# Sixteen Residues of Context: Reading a Binder's Interface Swap by Swap

The target was a recombinase family protein from Nocardia.

Target sequence: MSTPRAVGYLRRDISGEHQPWHETGIRSVASRTGYTLCKTVALSGTADDPIAQLIDTVRRSRAEAVIVPTLEHVGGEVPERLLREVTEVIPVDNPHQSIARWPLAALLAPPDRDRRPDPHTTNAKPRQ

Starting binder: SLKEKIETRKVLNDVLGLIRFIKMMIYDFQKEYGGGNPEVIELKKQVSSIRKRAKGNQENKKALKKLIKELIEILKKLIKVIKAQ

Predicted starting complex, target first:
């Protein structure tokens, strides 16, 4: 049975002194979300087209996900060309953002569960 | 249409976020209580199957909404298992 694969990604200029912490967080989230972490790509802020370099690594690794410390590392919003290559980009600082839109009390309550949250309010956050 | 693609992506993001949340809860449970609980093992298999179905239906909003309903039921079952500890 094969586990889906992920690539870690960070900008060294954004991580600064926190790069070891960020790399640890990427490993932790990969494990907790069920991905095999193939490698972490760390690029300088002066790299020529770092998203293209990330895409090359994703393709070589056959990765289905990219894991980043925060979405700032990919420019604040996930670039469309990256979304064409992977199923998801997971920020370590908020790895399950969509659940935050639903109060846990509503999820835990005995339902009346034929209603669902309004979809257009469900994903206003970092994965964009 | 562009509007339809944007709406479908939002639903896909909800599905993937719920999957990540549930997988992290299962990981934490198994770290604390071991990996031998048969109900948790079954829920883990169901979540993995749902992830595959989500990947195969990324542009099918109706299928994705059905997966959200299935994930909420899995989450309820998992919460009951956690509370029984």
């Amino acid at each position: 049975m094969s586990t889906p694969r992920a690539v870690g990604y960070l900008r060294r200029d954004i991580s600064g002194e926190h790069q070891p912490w960020h790399e640890t967080g990427i490993r932790s989230v990969a494990s907790r979300t069920g991905y095999t972490l193939c490698k972490t790509v760390a690029l300088s802020g002066t790299a020529d087209d770092p998203i293209a370099q990330l895409i090359d690594t994703v393709r070589r690794s056959r990765a289905e996900a990219v894991i980043v410390p925060t979405l700032e590392h990919v420019g604040g919003e996930v670039p469309e060309r990256l979304l064409r290559e992977v199923t998801e980009v997971i920020p370590v600082d908020n790895p399950h953002q969509s659940i935050a839109r639903w109060p846990l009390a509503a999820l835990l309550a005995p339902p009346d569960r034929d209603r669902r949250p309004d979809p257009h309010t469900t994903n206003a956050k970092p994965r964009q | 249409s562009l509007k339809e693609k944007i709406e479908t992506r939002k639903v896909l993001n909800d599905v993937l976020g719920l999957i990540r949340f549930i997988k992290m809860m299962i990981y934490d449970f198994q770290k604390e209580y071991g990996g031998g609980n048969p109900e948790v093992i079954e829920l883990k298999k169901q979540v993995s199957s749902i992830r595959k179905r989500a990947k195969g239906n990324q542009e099918n909003k109706k299928a994705l909404k059905k997966l959200i309903k299935e994930l909420i039921e899995i989450l309820k079952k998992l919460i009951k298992v956690i509370k029984a500890q």

Every structure here, and every judgement of binding, came from computer prediction; nothing was measured in the laboratory.

## K10Y, Q58D and K76D

The first mutant combined K10Y in helix 1, Q58D in a loop and K76D in helix 3. It was predicted to bind far more weakly than the starting design, which stayed in place. Lys10 had no lasting target contact, while Gln58 and Lys76 only grazed the target's Thr87 and Leu107. The model could not settle on a placement for the mutant, so its new contacts are unknown. One possible reason is that Asp76 put a negative charge near oily Leu107.

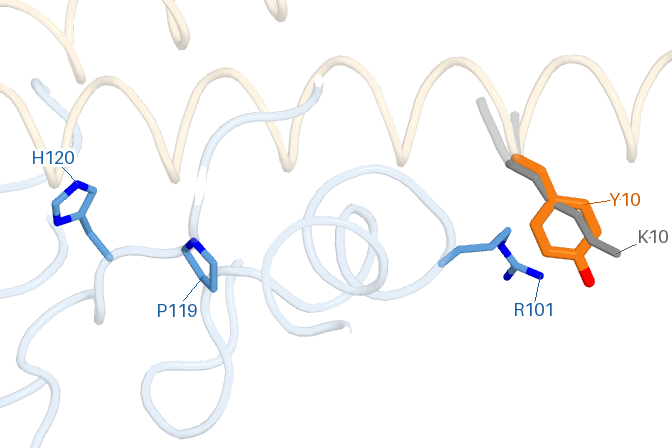
K10Y, with the old side chain in gray, the new one in orange and the target's Arg101, Pro119 and His120 in blue. Throughout, dashed lines are the polar contacts of just the one model drawn; the text follows the consensus of the predictions, so the two can differ.

## N13D, G17E and L75Y

Next came N13D and G17E in helix 1, with L75Y in helix 3. The modelled interaction got weaker, so the starting design was kept. Yet Glu17 gained contacts: it packed against the target's His96 and Ser98 and hydrogen-bonded to Ser98, where Gly17 had only brushed both. Tyr75 reached Leu108, but the binder's Ile79 lost that same residue as the whole binder shifted. Asn13's light touch on Ser98 faded with Asp13. The contacts don't explain the loss.

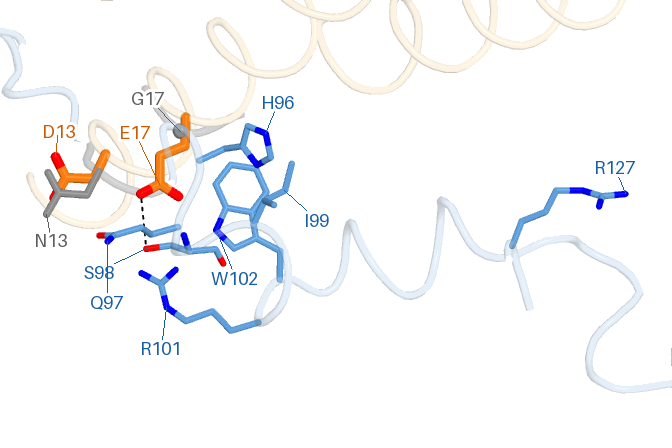
G17E and N13D beside the target's His96, Gln97, Ser98 and Ile99.

## K31E

This single swap, K31E, sat in helix 1. Predicted binding was about the same, and the starting design was carried on. Neither Lys31 nor Glu31 held a steady contact with the target. Reversing the charge probably mattered little because the side chain had no settled partner there.

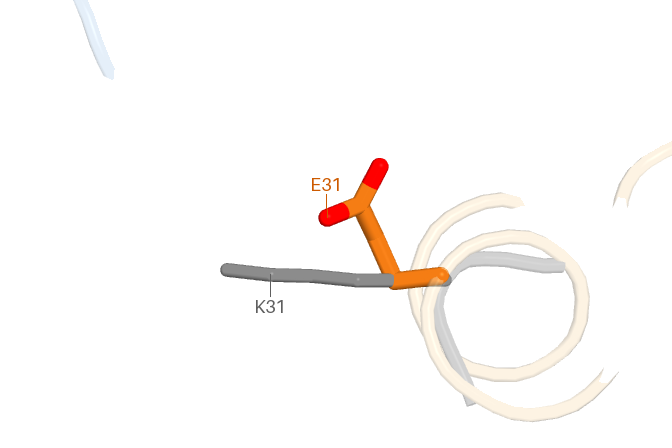
K31E, with no target residue close enough to be drawn.

## F21W, R51L and I72Q

This mutant joined F21W in helix 1, R51L in helix 2 and I72Q in helix 3. It was predicted to bind far more weakly and was dropped. Before the swaps, Phe21 packed on the target's His96 and Ile99, Arg51 bonded to Tyr35 and paired its charge with Glu64, and Ile72 skimmed Leu107. No reliable placement emerged afterwards. Polar Gln72 may have suited oily Leu107 less well, though the three swaps can't be separated.

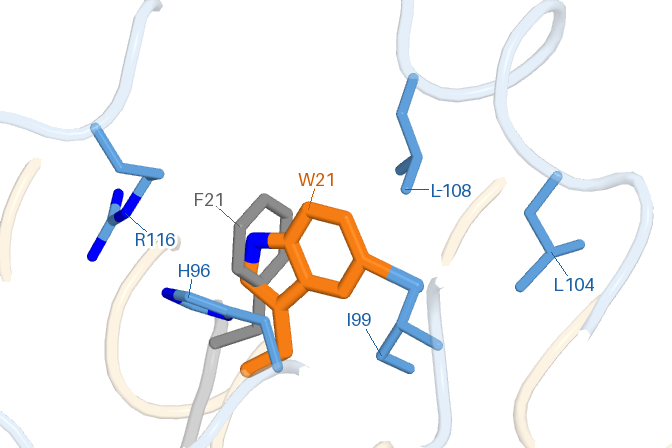
F21W near the target's His96, Ile99, Leu104 and Leu108.

## N13K, G17L and I72E

Here N13K and G17L changed helix 1, and I72E changed helix 3. The modelled interaction became much weaker, leaving the starting design in front. Asn13 and Gly17 had made only light contact around the target's His96 and Ser98, and Ile72 had brushed Leu107. The mutant's own contacts could not be read with any trust. A charged Glu72 beside Leu107 is a plausible problem, but not an isolated one.

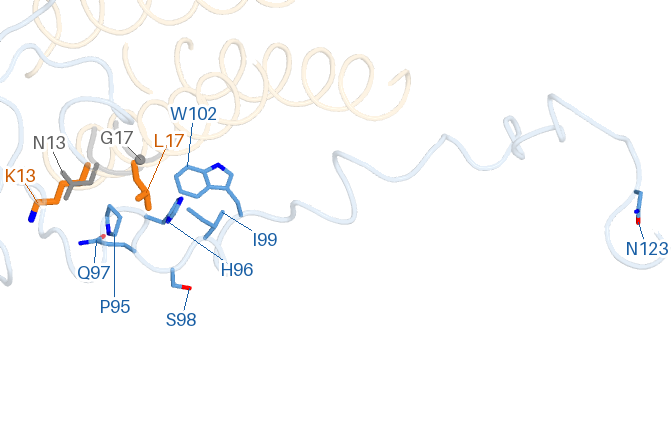
G17L and N13K near the target's His96, Gln97, Ser98 and Ile99.

## R51W

R51W was a lone swap in helix 2. The mutant was predicted to bind more tightly, and it became the best design so far. Arg51 had hydrogen-bonded to the target's Tyr35, packed on it, and paired with Glu64. Trp51 gave up the bond and the charge pairing, and packed on Pro4 and Glu64 instead. Its broad aromatic surface, well suited to proline, may have more than made up for what was lost.

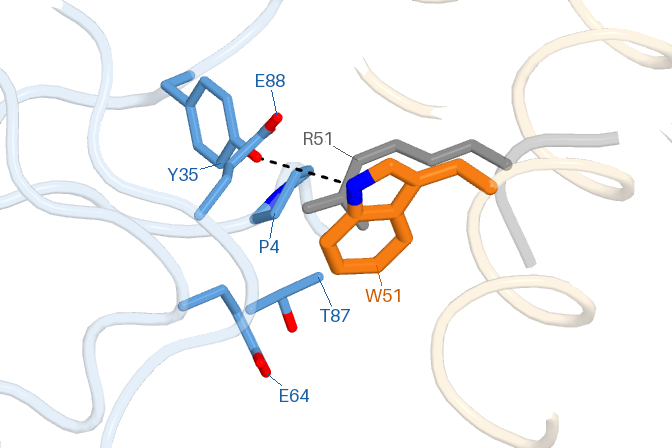
R51W with the target's Pro4, Tyr35, Glu64 and Thr87.

## W51R, K52S and I72L

Starting now from Trp51, this mutant carried W51R and K52S in helix 2, plus I72L in helix 3. It was predicted to bind more weakly, so Trp51 stayed. Arg51 recovered its bond to the target's Tyr35 and its pairing with Glu64, but the packing on Pro4 went. Leu72 packed more firmly on Leu107 than Ile72 had, and position 52 lacked a steady contact either way. Losing tryptophan's large surface may have contributed.

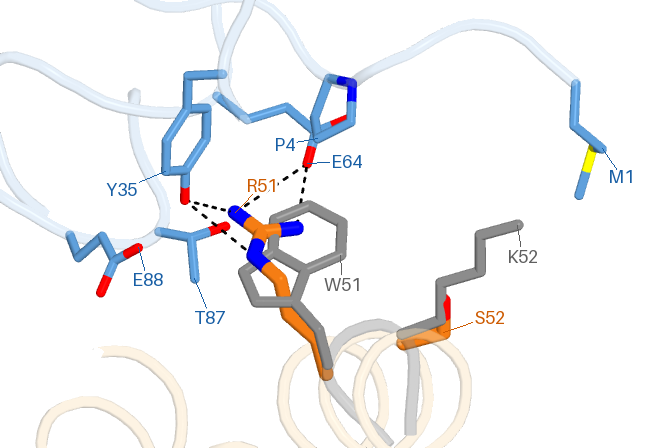
W51R and K52S near the target's Pro4, Tyr35, Glu64 and Thr87.

## R9E, L16A and L18M

Three swaps fell along helix 1: R9E, L16A and L18M. The modelled interaction weakened greatly, and the best design so far held its place. Arg9 had lightly touched the target's Glu80 and Leu83, Leu16 had packed on Thr87, and Leu18 had skimmed Leu104. The prediction gave no dependable replacement contacts. Glu9 would bring a second negative charge towards Glu80, which may have hurt.

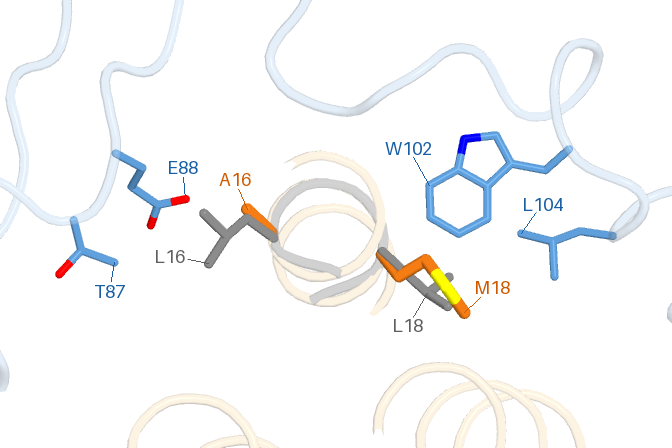
L18M and L16A, laid onto the earlier design's pose, near the target's Thr87, Glu88, Trp102 and Leu104.

## L16F, Y27I and I79L

This mutant put L16F and Y27I in helix 1 and I79L in helix 3. It was predicted to bind far more weakly and was set aside. Leu16 had packed on the target's Thr87, Tyr27 on Ser31 and Arg32, and Ile79 on Leu108. With no trustworthy placement, the fate of those contacts is unknown. Ile27 lacks tyrosine's aromatic ring, which may have mattered beside Arg32.

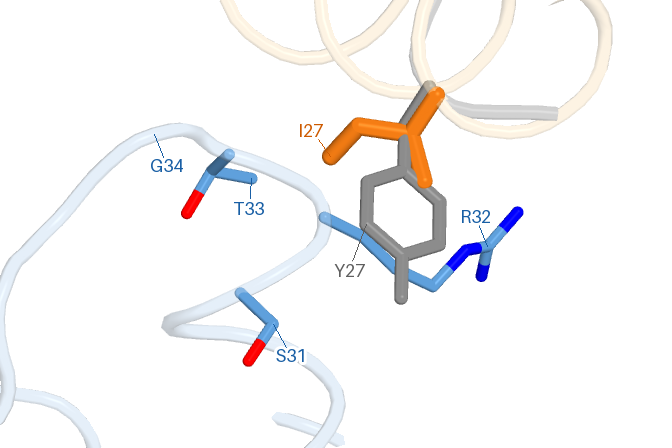
Y27I, laid onto the earlier design's pose, near the target's Ser31, Arg32, Thr33 and Gly34.

## N13D, K23M and W51R

Next, N13D and K23M in helix 1 were paired with W51R in helix 2. This mutant was predicted to bind more tightly, and became the best design so far. Asp13 now grazed the target's Gln97, and Met23 kept Lys23's packing on Thr33. Arg51's side chain hydrogen-bonded to the backbone of Thr33 and Gly34 and packed on Tyr35, while the binder's Leu16 added Glu88. Since R51W alone had helped earlier, the return to arginine probably wasn't the whole story, but the gain can't be divided.

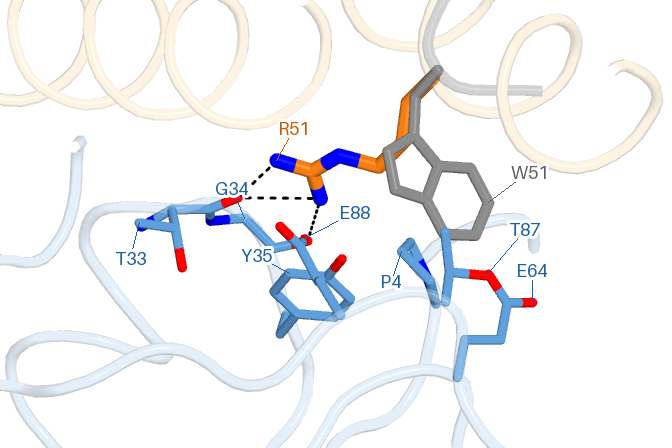
W51R with the target's Pro4, Thr33, Gly34, Tyr35 and Glu64.

## R9F, D13L and M24N

Helix 1 took all three of these swaps: R9F, D13L and M24N. Predicted binding fell sharply, so the best design so far was unchanged. Arg9 had packed on the target's Leu83 and hydrogen-bonded to the backbone of Thr87; Asp13 had touched Gln97; Met24 had packed on Arg32, Thr33, Pro95 and His96. The mutant yielded no believable contacts. Asn24 is shorter and more polar than methionine, so it may have covered that surface poorly.

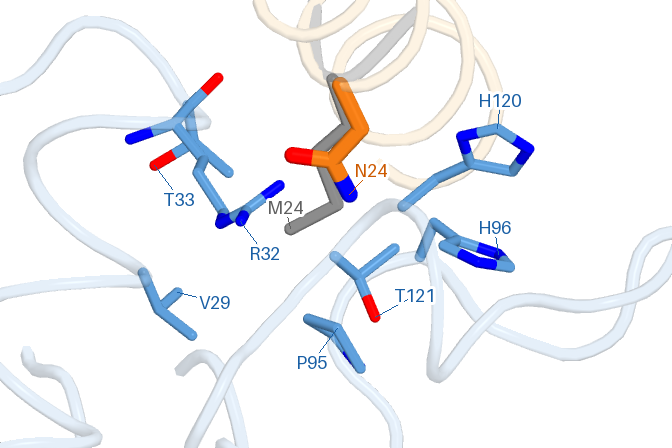
M24N, laid onto the earlier design's pose, near the target's Arg32, Thr33, Pro95 and His96.

## I79V

I79V trimmed one side chain in helix 3. The modelled interaction held level, and the swap was not carried forward. Ile79 had packed on the target's Leu108, which the smaller Val79 only just touched. Elsewhere, the binder's Asp13 backbone gained a hydrogen bond to Ser98, and Leu18 packed on Ile99. Those gains may have balanced the smaller side chain's lost contact.

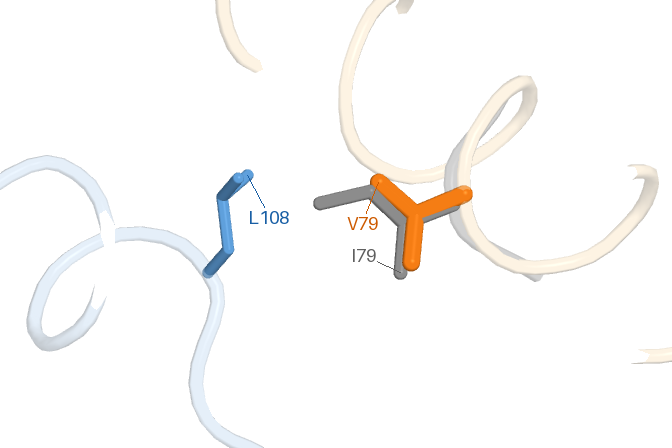
I79V beside the target's Leu108.

## G17N, R20G and K83F

This mutant carried G17N and R20G in helix 1 and K83F in helix 3. It was predicted to bind far more weakly, and was not kept. Gly17 had only brushed the target's His96 and Gln97, and Lys83 had no steady contact. Arg20 was busier: it packed on Thr33, Glu88, Ile90, Pro95 and His96, paired with Glu88, and bonded to Pro95's backbone. Glycine has no side chain to replace any of that, a likely part of the loss.

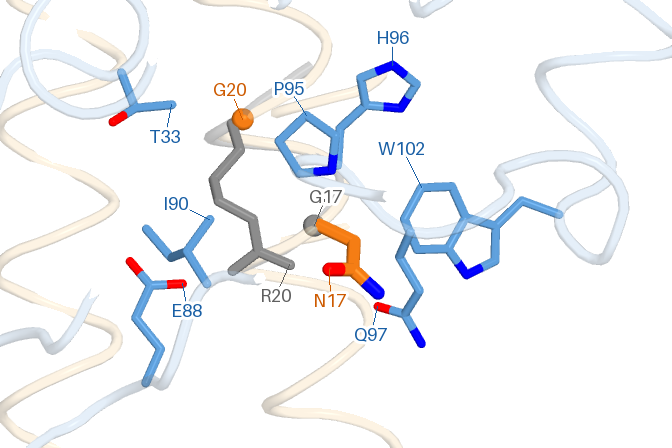
R20G and G17N, laid onto the earlier design's pose, near the target's Thr33, Glu88, Ile90 and Pro95.

## F21H, D28H and L75P

F21H and D28H changed helix 1, while L75P changed helix 3. The modelled interaction was much weaker, so this mutant went no further. Phe21 had packed on the target's His96 and Ile99, Asp28 had paired with Arg32 and bonded to His120, and Leu75 had packed on Leu104 and Leu108. No clear placement followed. His28 can't supply aspartate's negative charge to Arg32, which may be one cause among three.

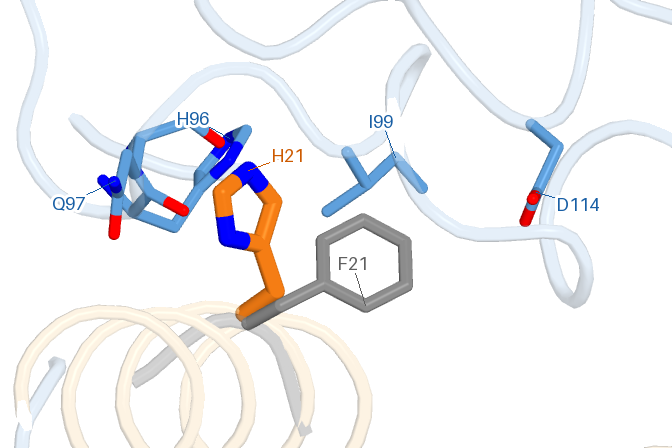
F21H, laid onto the earlier design's pose, near the target's His96, Gln97, Ile99 and Asp114.

## L18F, R20I and S48I

Now L18F and R20I in helix 1 were joined by S48I in helix 2. The mutant was predicted to bind more tightly, and became the best design so far. Phe18 packed on the target's Ile99 and Leu107, where Leu18 had met Trp102 and Leu104. Ile20 gave up arginine's pairing with Glu88 and its bond to Pro95, but kept Thr33, Ile90, Pro95 and His96. Position 48 had no steady contact before or after. Elsewhere, Asp13's backbone bonded to Ser98 and Met24 gained Val29, while Tyr27 lost Ser31. Greasier packing may have outweighed the lost charge pair, though the swaps came together.

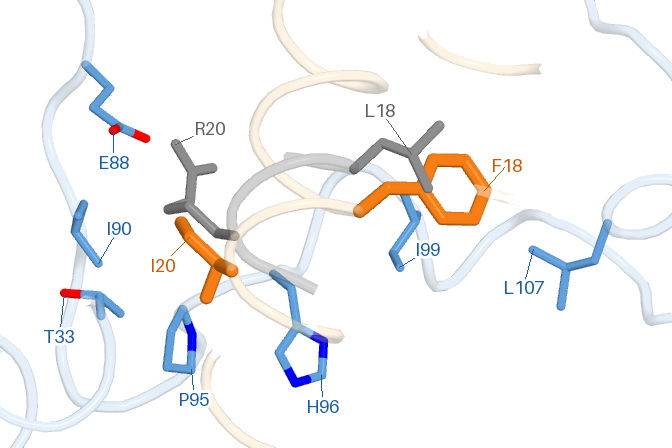
R20I and L18F with the target's Ile90, Pro95, His96, Ile99 and Leu107.

## R9V

R9V was a single swap in helix 1. It was predicted to bind far more weakly, and Arg9 was retained. Arg9 had packed on the target's Leu83 and hydrogen-bonded to Thr87's backbone. Val9 merely touched Leu104, in a different predicted pose. Valine is shorter and can't make arginine's side-chain hydrogen bond, which probably contributed.

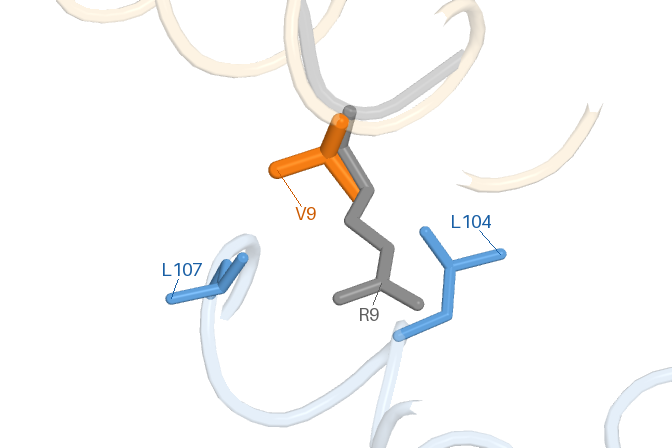
R9V near the target's Leu104 and Leu107, with the old binder laid onto the new pose.

## The best design overall

The overall best was the mutant that brought in L18F, R20I and S48I. It also kept N13D and K23M, with arginine back at position 51. Its predicted binding was far stronger than the starting design's.

Final binder: SLKEKIETRKVLDDVLGFIIFIMMMIYDFQKEYGGGNPEVIELKKQVISIRKRAKGNQENKKALKKLIKELIEILKKLIKVIKAQ

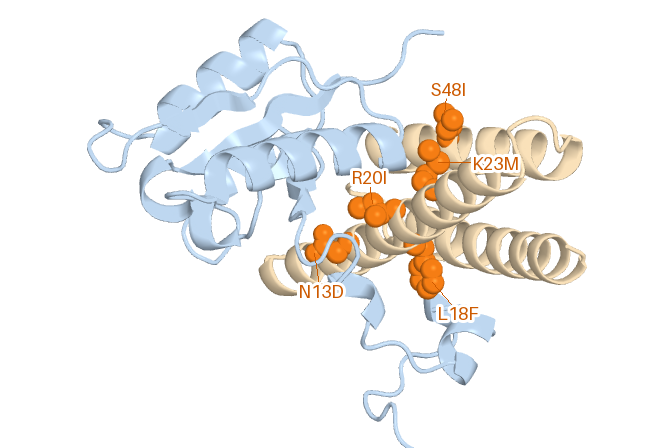
The whole final complex, with the target in pale blue, the binder in pale orange and the side chains that differ from the start as orange spheres.

## What this target wants from a binder

The predictions favored a first helix that does most of the work. Position 9 gave the clearest lesson: arginine, long and able to hydrogen-bond, was favored near the target's Leu83 and Thr87. Valine alone cost a great deal, and glutamate and phenylalanine fell in failed groups.

Along the same helix, the final model favored oily side chains: Leu16 on Thr87 and Glu88, Phe18 on Ile99 and Leu107, Ile20 on Ile90 and Pro95, Phe21 on His96 and Ile99, and Met24 around Val29 and Pro95. The support for Phe18 and Ile20 comes from a shared gain. Glycine at 20, asparagine at 24, and tryptophan or histidine at 21 all appeared in losing groups, so they are best treated with caution. Tyr27 and a negative Asp28 suited Arg32, with the same caution about their replacements.

In helix 2, position 51 accepted either arginine or tryptophan, depending on its companions, while Lys55 paired with Glu64. In helix 3, an oily residue at 72 fits beside Leu107; polar or charged replacements there came only in losing groups. Position 79 tolerated valine, and position 31 tolerated a charge reversal.

The broad advice is to keep Arg9, cover the target's oily patches, and place charges where they have a partner. Contacts alone are not enough: Glu17 gained several in a mutant that was still predicted to bind more weakly.